Engineer: The site's most distinctive residue is an arginine on a helix, within reach of both antibody chains. The target is an anti-sigma factor antagonist from Planctomycetota, and the binder is an Fv, numbered sequentially along each chain.

The target sequence: MTDAASVTVEQVGDASLVRLSAKRFDAESFDVLTRKLYHMIDREGCRKVVLNLQDVHYLFSESVGLLVGLEKRIKRSGCQLRLCGLRPTVRQTLEISQLHDLFEIHEDEAAALKGF

The starting design: VH: DVQLQESGPSLVKPSQTLSLTCSVTGDSITSDFWSWIRKFPGNRLEYMGYVLTSVLALYNPSLKSRISITRDTSKNQYYLDLNSVTTEDTATYYCANFDLDYWGQGTLVTVSA VL: DIVLTQSPATLSVTPGNSVSLSCRASQSISRILHWYQQKSHESPRLLIKYASTLDSGIPSRFSGSGSGTDFTLSINSVETEDFGMYFCQQEYGVWSTFGGGTKLEIK

Computed backbone of the complex, before any changes:
């Protein structure tokens, strides 16, 4: 319980830079993140989202499914999603699961914002 | 146009494993993710789980460790295995895509001694 | 789990009249709610996505409204082919859940 998830949002042009502060991407993190994202989409019609996961140390198998669900939901809402800041373990988990190509992944926030 | 069709037994005895097949036509099984849903008598629907890749599936915690969902890309099919069934597992079982845009016709499975 | 409560459980209507079906969520789910129709011996059919967007091929007599916790499916001038079960579904939470359904039947 000491690792409560939190989310911050910074507007950069017409993109929203979203930073998840959580060591694990679990159901709590997903709930906090989706509440913030859907609030933004409902009020502002956000079309471009950069999600920075640099604080996330692990993806368990459930975590991968949650991330896939997030991607599908964001795209169905008419928004675009780019990921950045993936630690090697997190990136490797997506690659082993054969899902890394589902996502648009960039090294860091600057790379993810370029051309966005 | 994507079409889904469930197949398998209509009667299963308690403690056995319920095994169903979903055949997908009109698209490759690798182009989407695939779900199992069931409808109990009394019209309660339950999302059971889904398969993402040949090695990764996710399951509703309500089913604990009894469920397995797998796929076979060479046959363009995916499968449900539900272990240790009881009469409470009597339901109509549906296959569907991840977003629930396409549903199979459903197959009634009765669990009875 | 996010609980969806549908009311009424059964709604009897004479064809030609209009009806409204309710779905209430146990917590805010934004607009991430979908409506399905299921006729006897058929699979569910998507009617409305994201609370208010008609799916392709769905007659314009169907409409949806709501956001947050309170959602409504309306059918203007019910036709005989509209009788059956109606379910709401949320996709907001980790696991999707469904309402208990409203049976629309001829009066």
């Amino acid at each position: 319980m000491t690792d409560a998830a939190s989310v911050t949002v910074e507007q950069v042009g017409d993109a929203s830079l979203v930073r998840l502060s959580a060591k694990r991407f679990d159901a709590e993190s997903f709930d906090v993140l989706t509440r913030k994202l859907y609030h933004m989409i409902d009020r502002e019609g956000c079309r471009k989202v950069v999600l920075n996961l640099q604080d996330v140390h692990y993806l368990f198998s459930e975590s991968v499914g949650l991330l896939v669900g997030l991607e599908k939901r964001i795209k169905r809402s008419g928004c675009q999603l780019r990921l950045c800041g993936l630690r090697p373990t997190v990136r490797q988990t997506l690659e082993i699961s054969q899902l890394h190509d589902l996502f648009e992944i960039h090294e860091d926030e600057a790379a993810a914002l370029k051309g966005f | 146009d994507v079409q889904l069709q469930e197949s398998g037994p209509s009667l299963v005895k308690p403690s056995q494993t319920l095994s169903l097949t979903c055949s997908v036509t009109g698209d490759s099984i690798t182009s989407d993710f695939w779900s199992w849903i069931r409808k109990f008598p009394g019209n309660r629907l339950e999302y059971m789980g889904y398969v993402l890749t040949s090695v990764l599936a996710l399951y509703n915690p309500s089913l604990k460790s009894r469920i397995s969902i797998t796929r076979d890309t060479s046959k363009n099919q995916y499968y449900l295995d539900l272990n240790s069934v009881t009469t409470e597992d009597t339901a109509t079982y549906y296959c569907a895509n991840f977003d629930l845009d396409y549903w199979g016709q459903g197959t009634l499975v009765t669990v009875s001694a | 789990d996010i609980v969806l409560t549908q009311s009424p459980a059964t709604l009897s209507v004479t064809p030609g009249n209009s009806v409204s079906l309710s779905c209430r969520a146990s917590q805010s789910i934004s607009r991430i709610l979908h409506w399905y129709q299921q006729k006897s011996h058929e699979s569910p059919r998507l009617l409305i996505k994201y609370a208010s967007t008609l799916d392709s091929g769905i007659p314009s007599r169907f409409s949806g409204s709501g956001s947050g916790t309170d959602f409504t499916l309306s059918i203007n001038s019910v036709e005989t082919e509209d009788f059956g079960m109606y379910f709401c579904q949320q996709e907001y939470g980790v696991w999707s859940t469904f309402g208990g359904g409203t049976k629309l039947e001829i009066k």

Analyst: That arginine is target R76, which starts out in salt bridges with heavy D99 and light E91. Heavy-chain loops also cover target V64, V68 and L99, while light-chain loops lie against target F30, R35 and Y38. Every structure here, and every gain, loss or lack of change, is a computational estimate rather than a measurement.

Engineer: Call the best design so far the reference, with each new design built on it. What happens with heavy L56I and L58H?

Analyst: The modelled interaction gets weaker, so the start remains the reference. In CDR-H2, heavy L56 rests on target S61 and V64, and heavy L58 on target E62 and G65. The variant cannot be placed reliably, so its contacts are unknown and neither substitution can be singled out.

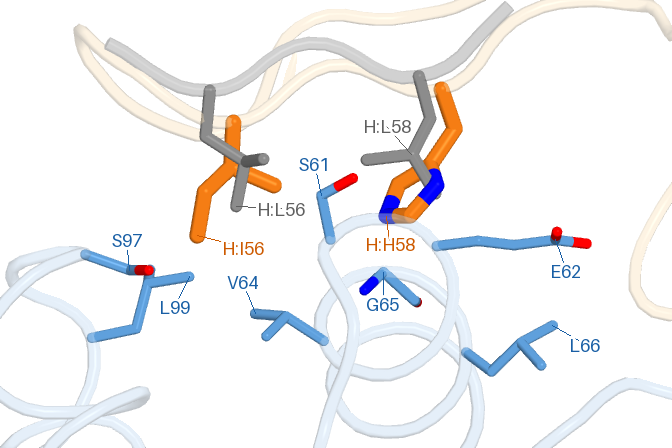
Heavy L56I and L58H are laid onto the earlier pose near target S61, E62, V64 and G65, with old side chains gray, new ones orange and target residues blue. In every panel, a dashed line is a polar contact in that particular model; the text follows the consensus of the predictions, so the two can differ.

Engineer: And light Y50L, in CDR-L2?

Analyst: The modelled interaction becomes much stronger, and this is the new reference. The tyrosine lies against target R76, whereas leucine only grazes target R76 and S77. Light S30 also gains contact with target Y38. A smaller side chain may ease crowding beside the arginine, though the contacts alone don't explain so large a gain.

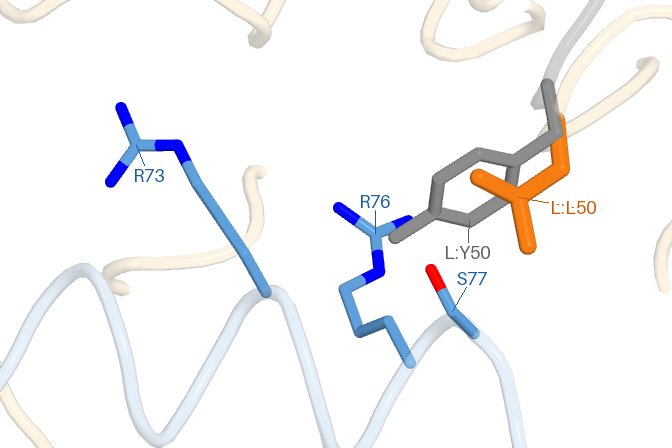
Light Y50L is shown beside target R73, R76 and S77.

Engineer: What about light S30G with light V94L?

Analyst: That pair weakens the modelled interaction and is dropped. Glycine gives up the serine's hydrogen bond to target D42 and its contact with target Y38. Light L94 still meets target F30 and L66, but misses A27. Either loss could matter, even though light H34 gains packing against target R76.

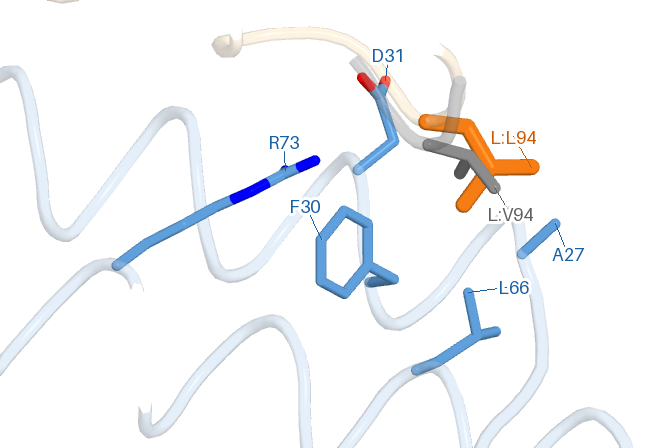
Light V94L is shown with target A27, F30 and L66.

Engineer: How does heavy L58A fare?

Analyst: The modelled interaction is about the same, so the reference stands. Alanine loses the leucine's contacts with target E62 and G65, but heavy Y50 picks up target G65 and heavy D101 pairs with target R76. The leucine seems dispensable, perhaps because other residues compensate.

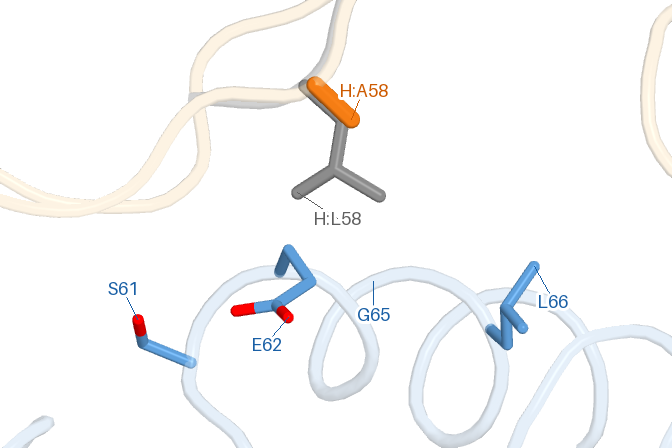
Heavy L58A appears near target E62, G65 and L66.

Engineer: Suppose heavy F98H comes with light Y92R.

Analyst: The modelled interaction is weaker, and neither is kept. In CDR-H3, histidine touches target K72 as phenylalanine does. In CDR-L3, the tyrosine leans on target R35 and Y38. Arginine keeps the Y38 contact and adds a salt bridge to target D31 and a hydrogen bond to target T34, but brings positive charge close to target R35. That repulsion may outweigh the new bonds, or the histidine may be responsible.

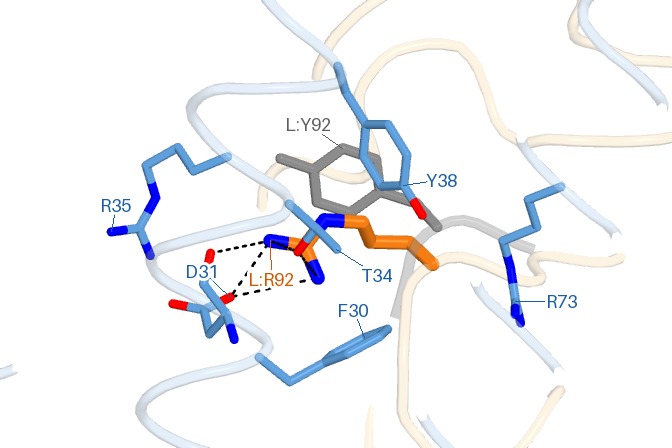
Light Y92R is shown among target D31, T34, R35 and Y38.

Engineer: What do heavy L56N and light G93D do together?

Analyst: They make the modelled interaction much weaker and are discarded. In the reference, heavy L56 covers target S61 and V64, and the light G93 backbone hydrogen-bonds to target R73. Asparagine is more polar than leucine, and aspartate restricts a backbone more than glycine, but without a dependable pose these are only possible causes.

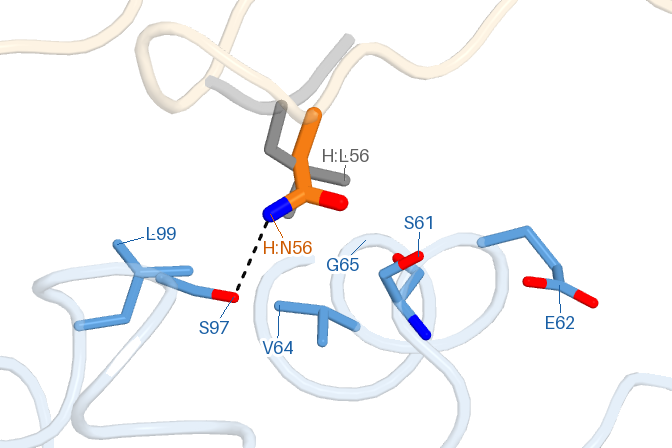
Heavy L56N is drawn near target S61 and V64.

Engineer: And light H34E, in CDR-L1?

Analyst: The modelled interaction weakens, so histidine stays. Its hydrogen bond to target R76 becomes a salt bridge with glutamate, while heavy D32 loses its bridge to target K72. With light E91 already paired to that arginine, another acid may not repay the cost of shedding its water.

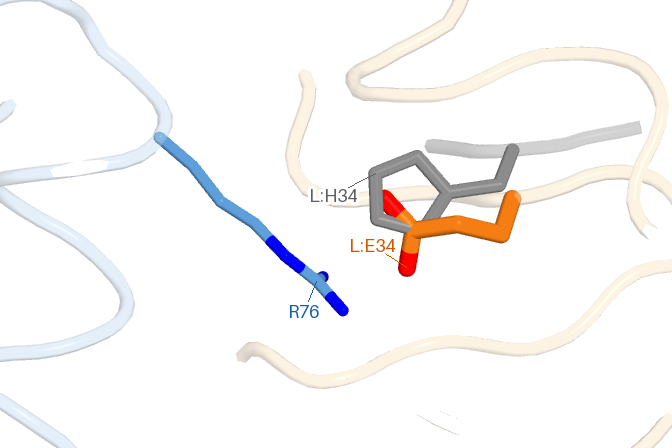
Light H34E is shown next to target R76.

Engineer: What does light Y92L give?

Analyst: A stronger modelled interaction, and a new reference. Leucine retains the tyrosine's contacts with target R35 and Y38 and adds T34. Elsewhere, light Q27 hydrogen-bonds to target R35, heavy D101 bridges to target R76, and heavy L58 reaches target L66. Leucine plausibly fits this helix face with less bulk than tyrosine and without arginine's charge.

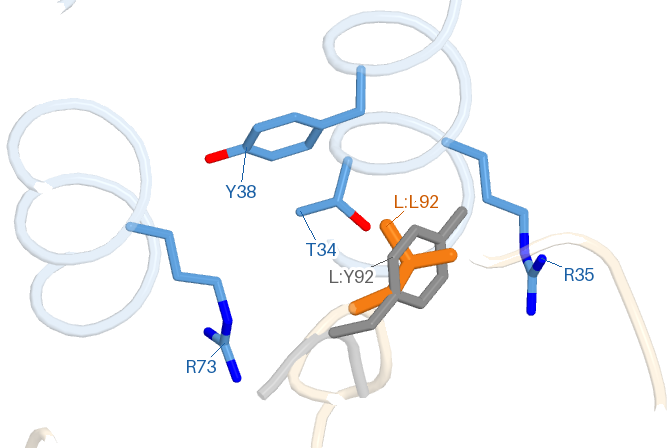
Light Y92L appears with target T34, R35 and Y38.

Engineer: How about light W95F, further along that loop?

Analyst: It leaves the modelled interaction weaker, and tryptophan is retained. Neither ring touches the target consistently, so direct contacts offer no explanation. Heavy D99 does lose its salt bridge to target K72, which suggests the tryptophan might support neighbouring loops.

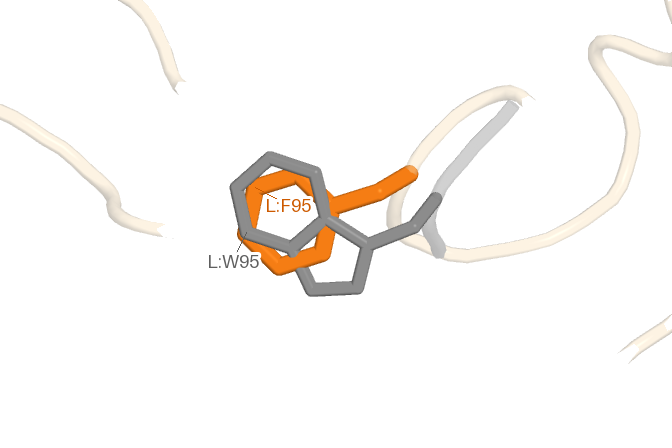
Light W95F is shown with no target residue close enough to draw.

Engineer: What follows from heavy D32P plus heavy L52M?

Analyst: The modelled interaction gets far weaker, and the reference is unchanged. Heavy D32, in CDR-H1, pairs with target K72, and heavy L52 sits over target G65 and V68. Proline removes the charge and constrains the loop, while methionine is longer and more flexible than leucine. No trustworthy pose emerges to show which matters.

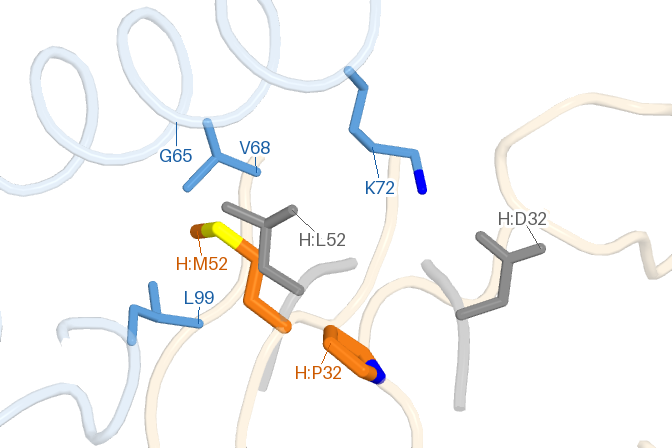
Heavy D32P and L52M are drawn near target G65, V68 and K72.

Engineer: And heavy L58T with light S30Y?

Analyst: Together they strengthen the modelled interaction, and both enter the reference. Where serine hydrogen-bonds to target D42, light Y30 spreads across target R35, Y38, H39 and D42 and bonds to the R35 backbone. Heavy T58 only brushes target E62, giving up target G65 and L66. Heavy Y50 takes over the G65 contact, and light L92 loses target T34. The ring's broad coverage is a plausible source of the gain, but neither substitution is tested alone.

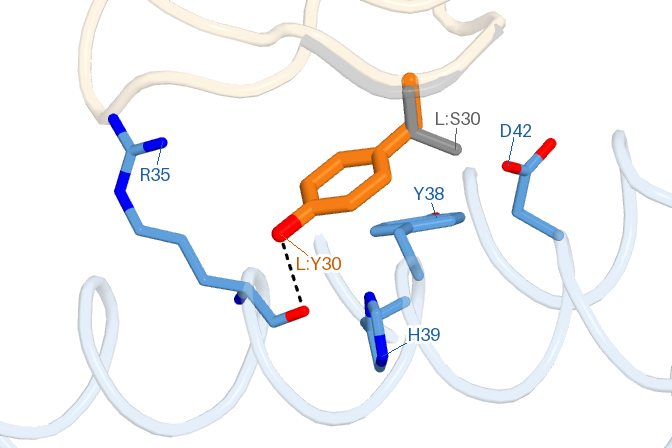
Light S30Y is shown against target R35, Y38, H39 and D42.

Engineer: What about heavy F33L and D99Q?

Analyst: The modelled interaction grows stronger, so both carry forward. Heavy L33 keeps target V68 and K72 but lets go of target L99 and L102. Heavy Q99 trades the salt bridge with target K72 for a hydrogen bond to its backbone, lies along target K72 and R76, and preserves the backbone bond to R76. Light L50 also settles against that arginine. Closer fit may make up for the lost charge pair, though the credit cannot be divided.

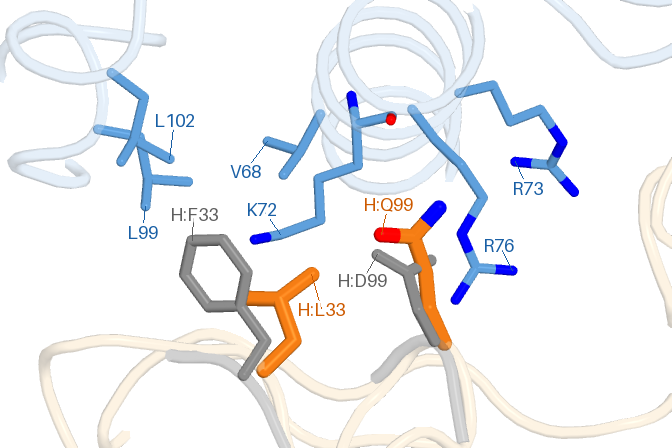
Heavy F33L and D99Q appear with target V68, K72, R76, L99 and L102.

Engineer: Suppose heavy Q99D and light L50Y restore those starting residues.

Analyst: Then the modelled interaction is weaker, and the reference holds. Aspartate stays on target R76 but lacks the glutamine's contacts with target K72. Tyrosine merely skims target R76 and S77, and light H34 no longer packs against the arginine. This fits the earlier preference for light L50, without isolating the glutamine's contribution.

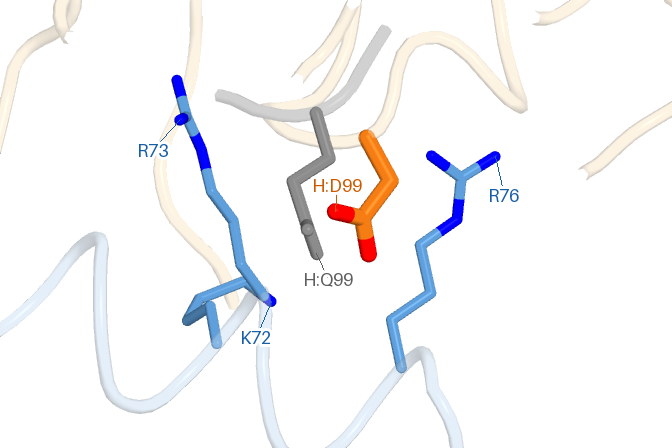
Heavy Q99D is shown beside target K72, R73 and R76.

Engineer: What does the added hydroxyl of heavy F98Y do?

Analyst: The modelled interaction is essentially unchanged, so phenylalanine remains. Either ring rests on target G69 and K72. Tyrosine adds a hydrogen bond to target R73, as do the light L92 and V94 backbones, but light S28 and Y30 lose theirs to target R35. The gains and losses may cancel.

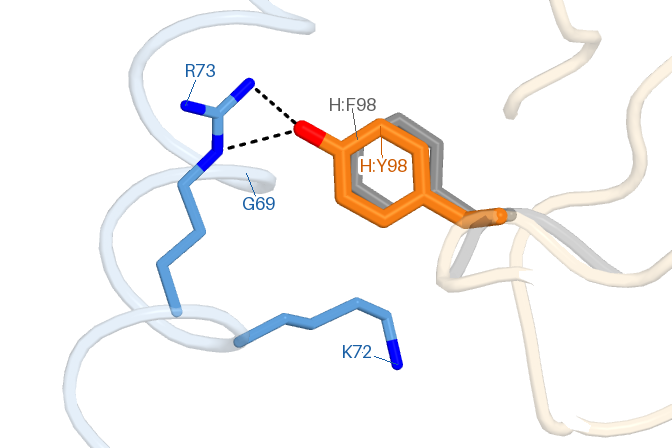
Heavy F98Y appears with target G69, K72 and R73.

Engineer: And heavy D101E with light H34D?

Analyst: The modelled interaction comes out weaker, and both are set aside. Heavy D101 has a salt bridge to target R76, which glutamate hardly contacts. Light D34 forms its own bridge in place of the histidine's hydrogen bond and packing, while heavy Q99 loses its backbone bond to that arginine and light L50 its packing. This echoes light H34E, although the heavy substitution may contribute.

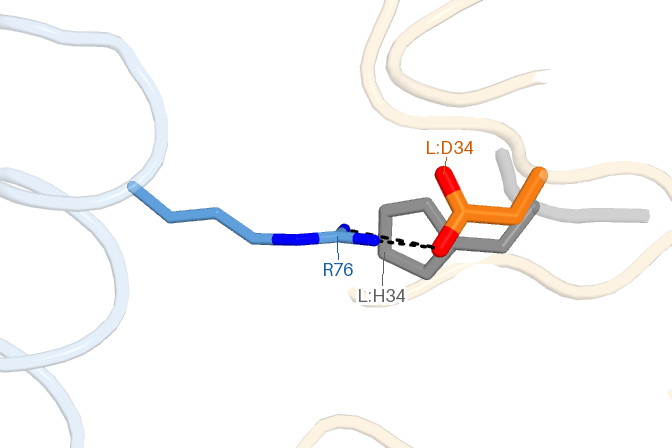
Light H34D is drawn next to target R76.

Engineer: Which design is best overall?

Analyst: The one carrying heavy F33L, L58T and D99Q with light S30Y, Y50L and Y92L. Its modelled interaction is much stronger than the starting design's, and its interface is predicted with confidence.

Its sequence: VH: DVQLQESGPSLVKPSQTLSLTCSVTGDSITSDLWSWIRKFPGNRLEYMGYVLTSVLATYNPSLKSRISITRDTSKNQYYLDLNSVTTEDTATYYCANFQLDYWGQGTLVTVSA VL: DIVLTQSPATLSVTPGNSVSLSCRASQSIYRILHWYQQKSHESPRLLIKLASTLDSGIPSRFSGSGSGTDFTLSINSVETEDFGMYFCQQELGVWSTFGGGTKLEIK

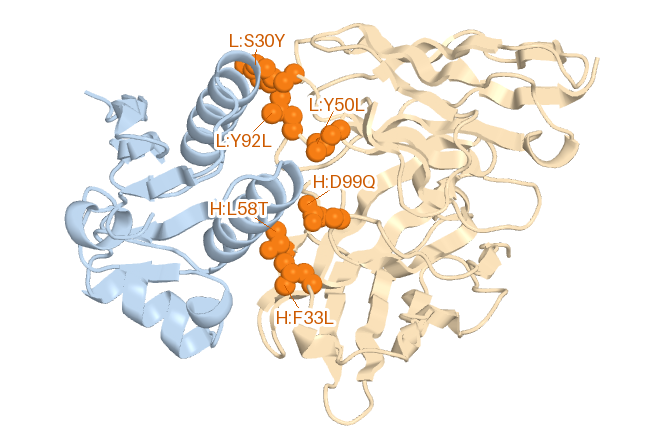
The whole final complex shows the target in pale blue and the binder in pale orange, with side chains that differ from the start as orange spheres.

Engineer: So what does this target want from a binder?

Analyst: Around target R76, the predictions favor acids at light E91 and heavy D101, accompanied by light H34, leucine at light 50 and glutamine at heavy 99. Target K72 takes an acid at heavy 32, leucine at heavy 33, and phenylalanine or tyrosine at heavy 98. Target R73 is met by the backbone of light E91 and G93.

Along target R35 to D42, they favor tyrosine at light 30 and leucine at light 92. Nonpolar heavy L52 and L56 cover the patch around target V64 and V68, and light V94 covers target F30 and L66, while heavy 58 can be small.

They argue against an acid at light 34 and phenylalanine at light 95. Less certainly, because the evidence comes from pairs, they disfavor arginine at light 92 and the replacements tried at heavy 32, 52 and 56 and light 93. An extra salt bridge or hydrogen bond does not ensure stronger predicted binding here, so check what the rest of the interface gives up for it.